Q: The binder covers a face of β-strands and adjoining loops on Immunity protein 63, from an Actinoplanes polymorphic toxin system.

The target sequence is: MAIDYRLTIGGATLIDDVAARAFPEPAERPAGTASLASADLSERYGFAVSLYTDRNGYLEAEADDGMWEWEPAEFVSMMFRVEKTVAGNRAVIPMLIAVRRLLDSGPEDVALDLNGSWLLLTRIAGTLTRYKQAAWWARYPSADRIIHAG

The starting minibinder is: NEKERKRDQEELYILTVEFIYAMKQAKRAKDKIIKFKEEVKTGEAAKKGFSTEEEQKEQLEKLIEKLIERKEAVKEYEEKLIKLIKKIAAK

Folding the sequences together gives this model.
């Protein structure tokens, strides 16, 4: 079983725009159709990445003080699939760099979850919040330099 | 052709993951109903602000509505998966 990190990006932003913002180098950029794009970056970064768009989104994940839920009317899901045999730092750091690029290049609300279970990060109405500090973020000290707790 | 098969395989993976997540969300919605019914029996619901029968009924109906929504999402992803599997098998 793989480890899935899912970034849910609220709004009607096109998949091609999300892909270009997250992976500005064309050789790495997920490609496909208007509703589905992907790139196998396993050799380079330790993950495969897929983008999917739909309407009537729903996310429920465990935050620090209970379940958090969100119902974006439209969304893009960017899913990072990491094989369990890949060292965590290898995949997590490039993933967070891609997430930071998205955060820096547009105003969308976002949520990042682990396996549809733990909420790790949100930006809602411009406010960035990290979750699971001890359980997850502390395991990746370099992550603070990419997405700063704030 | 190989490009179409690759796109179908990637879509199959994505829809499978979304289906699993939808099933988890439906289970959580069901568990919330079970928990709230128990809290009404024990009086804990009254401590949380659901002190009248009317307030308790209203909250339970809200939770049931959420469960129905999550079950509909599960069914939607299941239907998308079945269609995709049939498409792949027809090739």
């Amino acid at each position: 079983m793989a480890i899935d990190y899912r970034l849910t990006i609220g709004g009607a932003t096109l998949i091609d725009d999300v892909a270009a913002r997250a992976f500005p180098e064309p050789a790495e950029r997920p490609a496909g159709t208007a509703s589905l794009a992907s790139a196998d970056l396993s050799e380079r970064y330790g993950f495969a990445v897929s983008l999917y768009t739909d309407r009537n989104g729903y996310l429920e994940a465990e935050a620090d003080d209970g379940m958090w839920e969100w119902e974006p009317a439209e969304f893009v899901s960017m899913m990072f699939r990491v094989e369990k045999t890949v060292a965590g730092n290898r995949a997590v750091i490039p993933m967070l760099i891609a997430v930071r690029r998205l955060l820096d290049s547009g105003p969308e609300d976002v949520a990042l979850d682990l396996n549809g279970s733990w909420l790790l990060l949100t930006r809602i109405a411009g406010t960035l919040t990290r979750y699971k500090q001890a359980a997850w973020w502390a395991r990746y000290p370099s992550a603070d330099r990419i997405i700063h707790a704030g | 052709n190989e490009k179409e098969r690759k796109r179908d395989q990637e879509e199959l993976y994505i829809l499978t993951v979304e289906f699993i997540y939808a099933m988890k969300q439906a289970k959580r919605a069901k568990d919330k109903i079970i928990k709230f019914k128990e809290e009404v029996k024990t009086g804990e619901a009254a401590k949380k602000g659901f002190s009248t029968e009317e307030e308790q009924k209203e909250q339970l109906e809200k939770l049931i509505e959420k469960l129905i929504e999550r079950k509909e999402a599960v069914k939607e992803y299941e239907e998308k998966l079945i269609k995709l599997i049939k498409k792949i098998a027809a090739k």

How do they meet?

A: Binder helix 1 lies across the strands, over target Tyr52 and Met79, and reaches Glu60. Helix 3 meets target Asp54, Tyr58, Glu69 and Glu71. All structures and effects on binding here are computed predictions, not measurements.

Q: Round 1 is K32R, in helix 1, where the lysine forms a salt bridge with target Glu60. What happens?

A: Predicted affinity rises sharply, and this becomes the incumbent, the design that later substitutions build on. Arg32 keeps the bridge, and binder Arg28 now forms one with Glu60 too. Arginine's broad charged group may organize this cluster better.

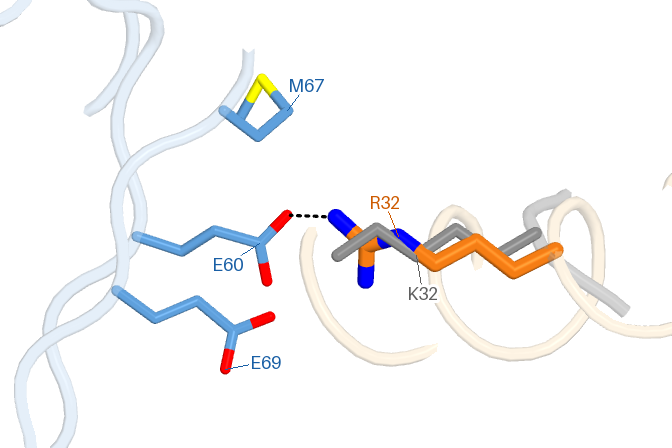
K32R beside target Glu60, Met67 and Glu69, with the old side chain gray, the new one orange and target residues blue. In every panel, a dashed line is a polar contact in that particular model; only those that persist from model to model count as bonds in the text.

Q: Binder Glu18 pairs with target Arg6 and hydrogen-bonds to Tyr52. What does E18M do?

A: Predicted binding is about the same, so the incumbent stays. Methionine rests against target Phe75, perhaps trading polar contacts for comparable hydrophobic packing.

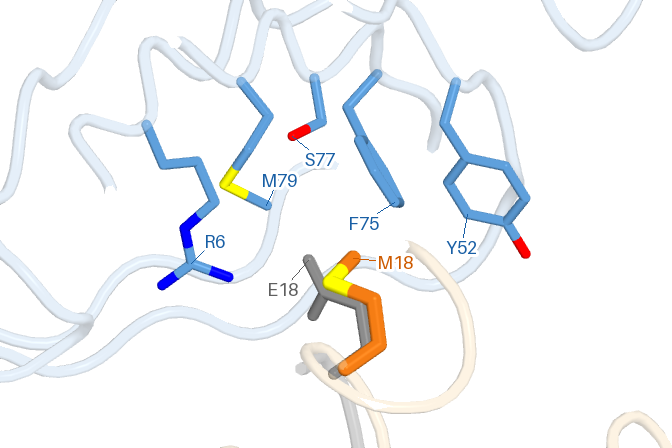
E18M with target Arg6, Tyr52 and Phe75.

Q: And V17G/Y21T/R32Y? Val17 touches target Met79, Tyr21 lies against target Arg6, Asn115 and Gly116, and Arg32 pairs with target Glu60.

A: It is predicted to bind far worse, with no reliable placement on the target. Lost packing and a lost charge could both contribute.

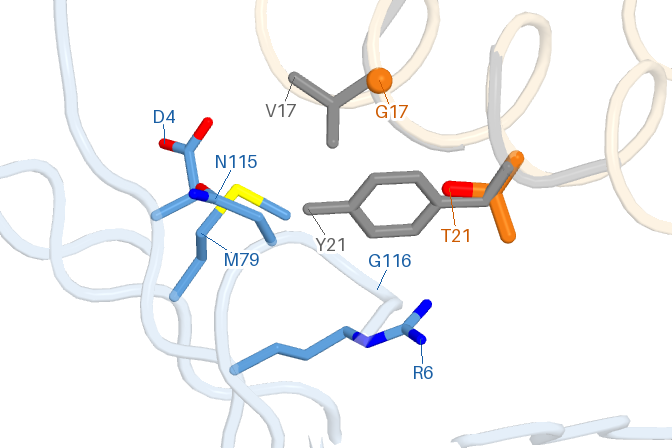
Y21T and V17G laid onto the earlier pose, near target Arg6, Met79 and Gly116.

Q: Round 4 is E10D/R32E/R70M. Glu10 bonds to target Ser50 and Arg81, Arg32 to target Glu60, and Arg70, in helix 3, leans on target Tyr58.

A: Predicted affinity falls steeply, and no dependable complex emerges. Glu32 may repel target Glu60, though that substitution is not isolated.

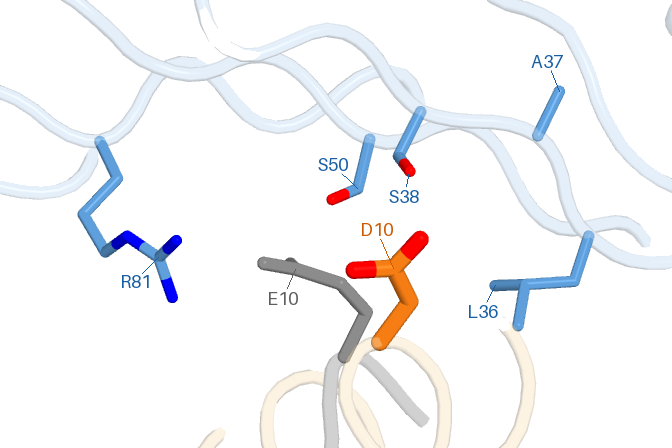
E10D laid onto the earlier pose, near target Ser50 and Arg81.

Q: What about E10L/E11M/R28D? Glu10 has those same partners, Glu11 grazes target Leu36, and Arg28 contacts target Glu60 and Met67.

A: This is predicted to bind much worse, and its position is uncertain. Leucine cannot make Glu10's polar bonds, and Asp28 would face an acid; either might matter.

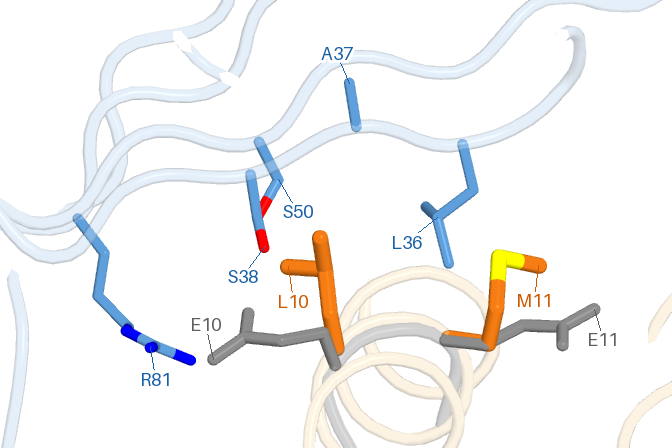
E10L/E11M laid onto the earlier pose, near target Leu36, Ser50 and Arg81.

Q: E18D shortens the side chain that reaches target Arg6 and Tyr52. How does it fare?

A: Predicted affinity drops a long way, leaving the contacts unresolved. Since methionine is tolerated here, reach or helix stability probably matters more than charge.

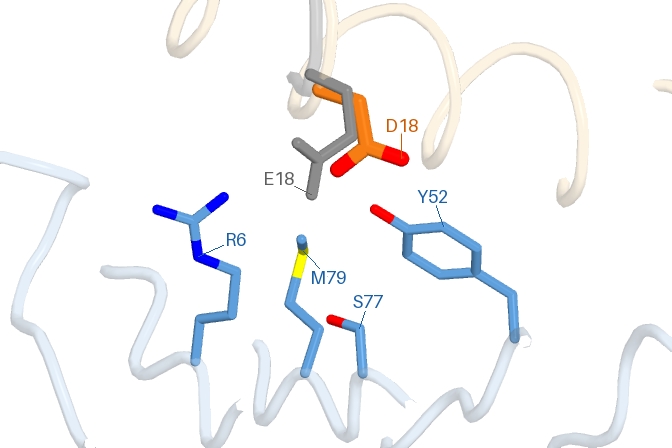
E18D laid onto the earlier pose, near target Arg6 and Tyr52.

Q: Round 7, E11D/E18G/R28G, changes the residues by target Leu36, by Arg6 and Tyr52, and by Glu60 and Met67, respectively.

A: The variant is predicted to bind far worse and finds no clear seat. Two glycines remove contacting side chains and may loosen helix 1, but individual effects cannot be separated.

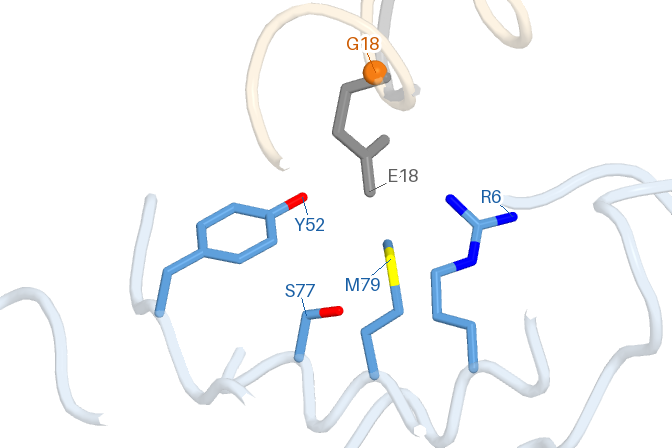
E18G laid onto the earlier pose, near target Arg6 and Tyr52.

Q: What does R70Q alone do, where the arginine lies against target Tyr58?

A: Predicted affinity falls heavily, with no trustworthy arrangement. Glutamine is shorter and neutral, so it may cover the ring poorly and lose attraction to nearby target acids.

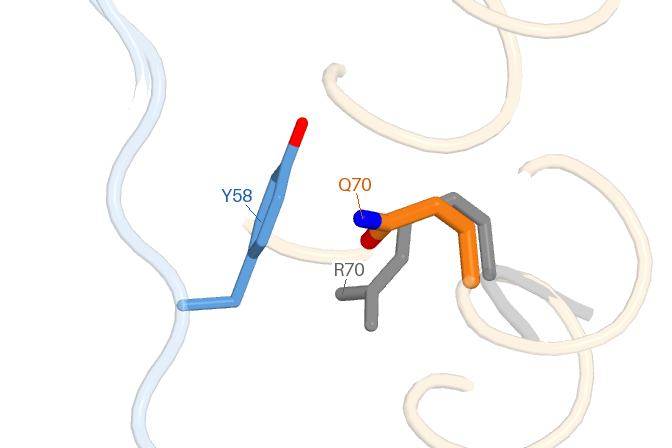
R70Q laid onto the earlier pose, near target Tyr58.

Q: Also in helix 3, Lys80 pairs with target Asp54. What follows from K80L?

A: A large fall in predicted affinity, and an undefined binding mode. Leucine cannot form the salt bridge, which plausibly anchors this end of the helix.

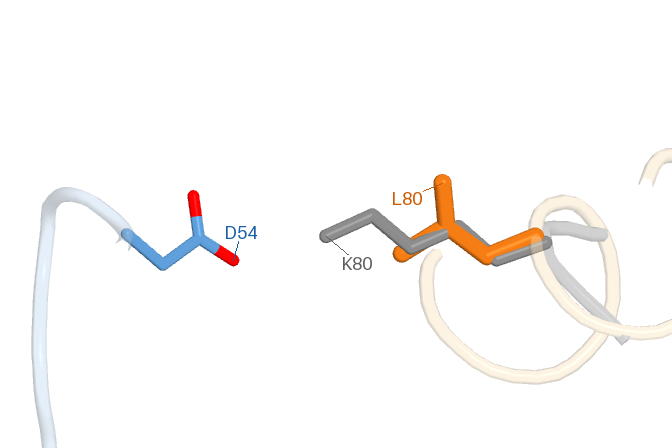
K80L laid onto the earlier pose, near target Asp54.

Q: Round 10 is V17D, at the valine touching target Met79.

A: It is predicted to bind much worse and cannot be placed reliably. Burying a charge against methionine, near target Asp4, is probably costly.

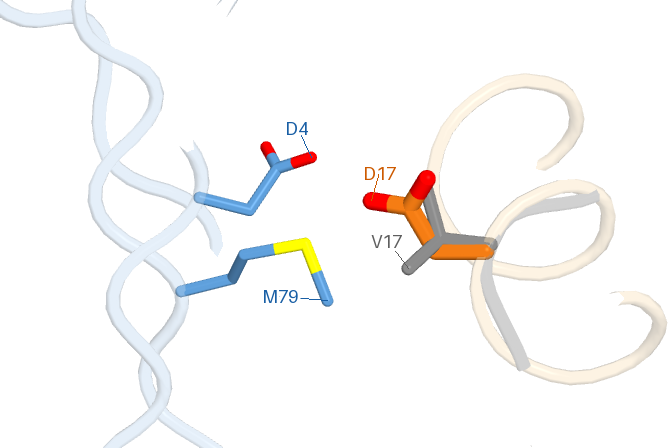
V17D laid onto the earlier pose, near target Asp4 and Met79.

Q: Binder Arg28 bridges to target Glu60 and rests on Met67. What about R28Y?

A: Predicted affinity falls sharply, and the new contacts are uncertain. Tyrosine offers bulk without charge, which suggests the pairing with Glu60 matters.

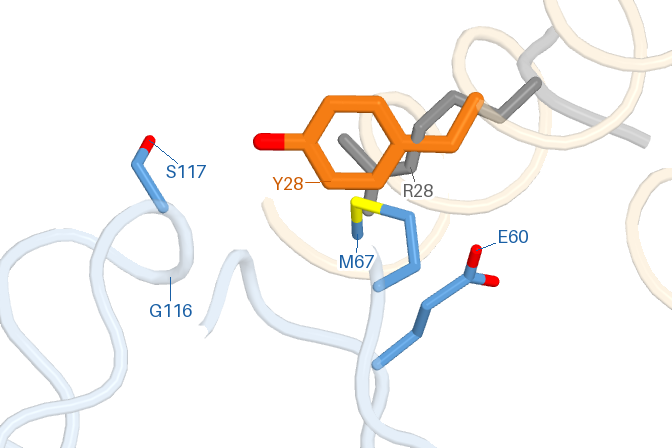
R28Y with target Glu60 and Met67.

Q: And E10W, at the glutamate bonded to target Ser50 and Arg81?

A: That is predicted to bind far worse, with no settled orientation. The large ring probably does not fit this polar spot.

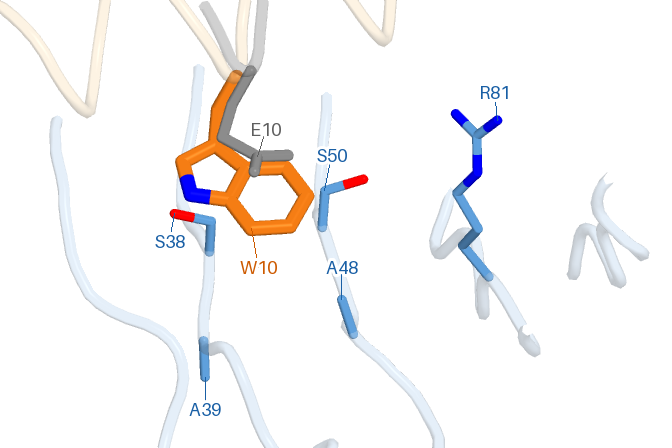
E10W with target Ser38, Ser50 and Arg81.

Q: Round 13 is Y13W. The tyrosine hydrogen-bonds to target Asp4 and lies against Arg81.

A: Predicted affinity hardly moves, and the K32R design remains the incumbent. Tryptophan loses the hydrogen bond but contacts target Met79 and Arg81, apparently an even exchange.

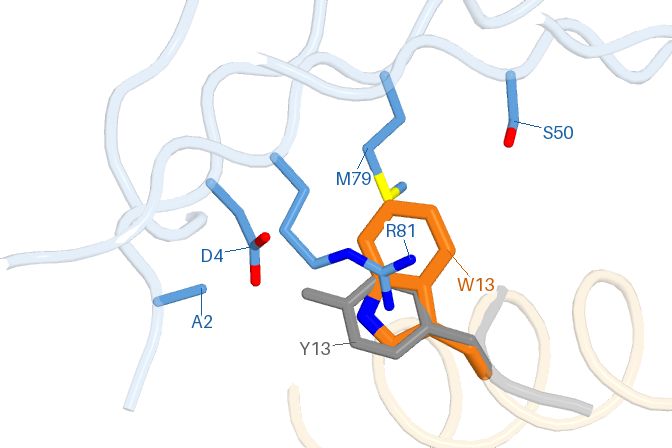
Y13W with target Asp4, Met79 and Arg81.

Q: Early in helix 1, Arg7 only brushes target Thr33 and Leu36. What does R7L do?

A: It is predicted to bind better and joins K32R in the incumbent. Leucine settles against target Gly32 and Leu36, while binder Glu11 gains contact with Leu36 and binder Tyr13 with Met79. A compact hydrophobic side chain seems to suit this edge.

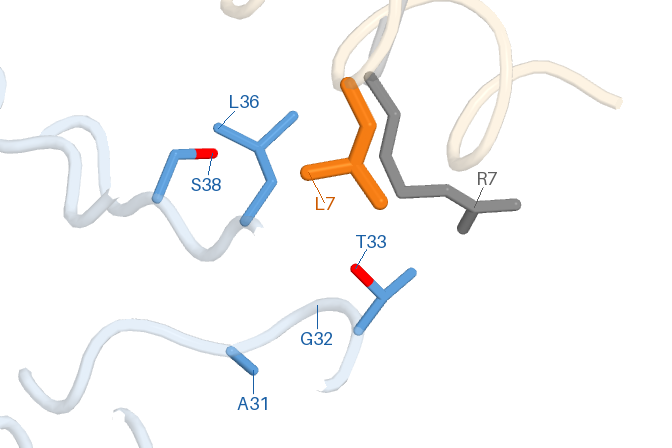
R7L with target Gly32, Thr33 and Leu36.

Q: Binder Glu69 sits near the like charge of target Glu71. What comes of E69K?

A: Predicted binding is essentially unchanged, so it is not kept. Any repulsion should be gone, but the lysine finds no lasting partner.

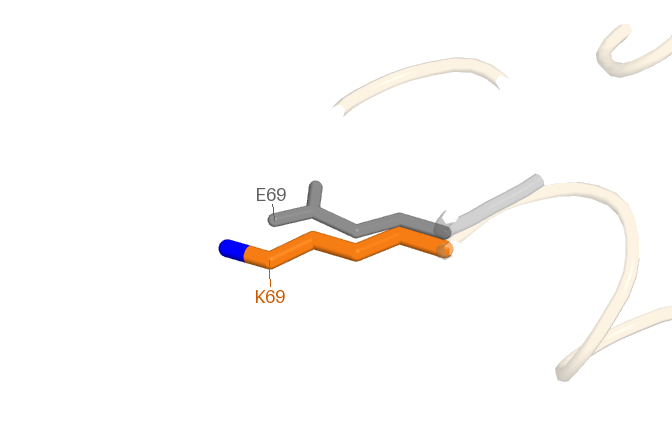
E69K, with no target residue close enough to be drawn.

Q: Round 16 is R70Y, replacing the arginine against target Tyr58.

A: Predicted affinity falls greatly. Tyr70 merely skims target Asn56 and Glu71, and the binder shifts, taking its Leu7 off target Gly32 and Leu36. As with glutamine, arginine's reach and charge seem to be missed.

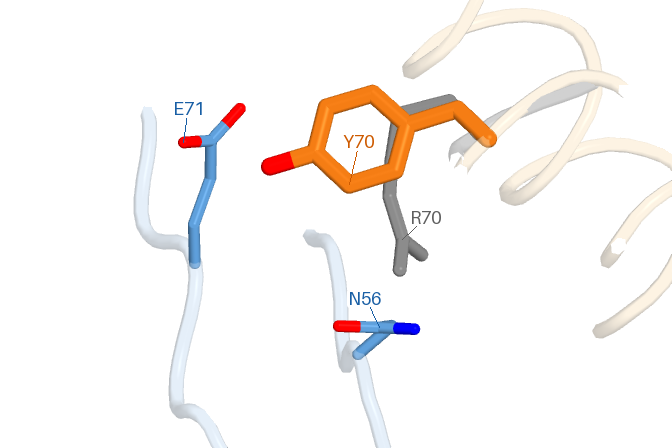
R70Y near target Asn56 and Glu71, with the old binder laid onto the new pose.

Q: What about I14V/E18M/E69K? Ile14 touches target Ser50 and Tyr52, Glu18 pairs with target Arg6, and binder Glu69 is near target Glu71.

A: Predicted affinity rises, and all three enter the incumbent. Val14 touches target Tyr52, Met18 covers target Tyr52 and Phe75, and Lys69 bridges to target Glu71. Binder Leu15 also reaches Tyr52, and binder Arg70 pairs with Glu71. E18M and E69K each made little difference alone, so the substitutions may cooperate, but I14V has no separate test.

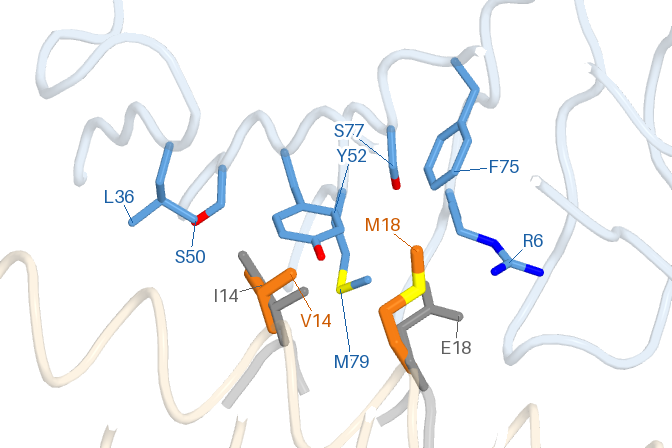
E18M and I14V with target Ser50, Tyr52 and Phe75.

Q: Round 18 is E10S. The glutamate touches target Ser38 and bonds to Ser50 and Arg81.

A: The variant is predicted to bind about as well, and the incumbent stands. Serine keeps the hydrogen bond to target Ser50, and binder Val14 gains contact with target Met79. The Arg81 salt bridge thus appears dispensable here.

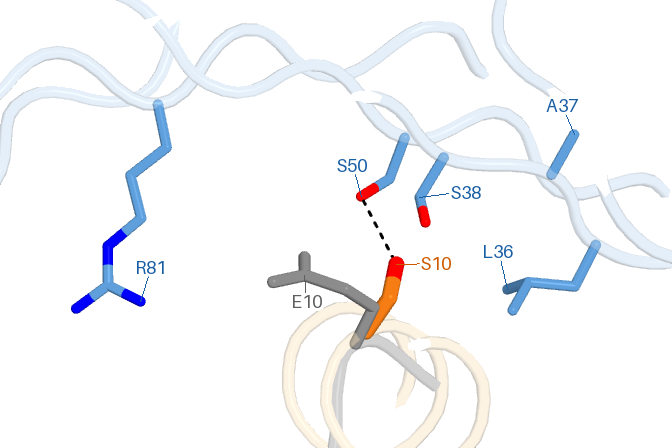
E10S with target Ser38, Ser50 and Arg81.

Q: Which design is best overall?

A: R7L/I14V/E18M/K32R/E69K, which is predicted to bind far better than the start, with a confidently modelled interface.

Its sequence is: NEKERKLDQEELYVLTVMFIYAMKQAKRAKDRIIKFKEEVKTGEAAKKGFSTEEEQKEQLEKLIEKLIKRKEAVKEYEEKLIKLIKKIAAK

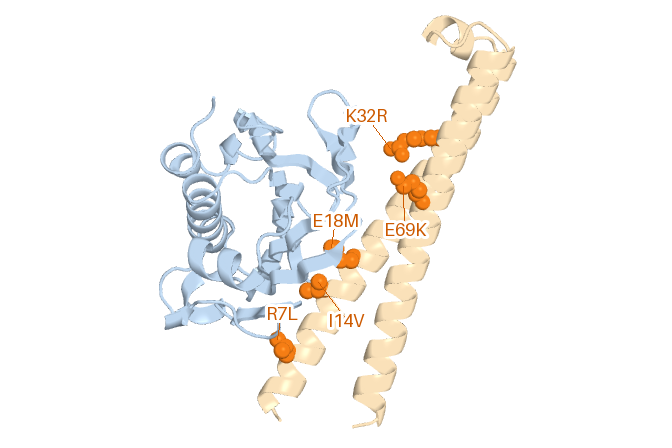
The final complex, with the target pale blue, the binder pale orange and side chains that differ from the start as orange spheres.

Q: What does this target want from a binder?

A: The predictions favor positive side chains facing its acids: binder Arg28 and Arg32 at target Glu60, Lys80 at target Asp54, and Arg70 at target Tyr58 and Glu71, with Lys69 alongside. Along helix 1 they favor hydrophobic packing: Leu7 by target Gly32, Val17 on target Met79, and, in the combined variant, Val14 and Met18 over target Tyr52. Binder position 13 accepts tyrosine or tryptophan, and position 10 suits a polar residue that bonds to target Ser50. Binder Tyr21 covers the target's Gly116 loop, though it is never changed alone.

They disfavor a bulky ring at binder position 10, aspartate at 17 or 18, and loss of the positive side chains at 28, 70 and 80.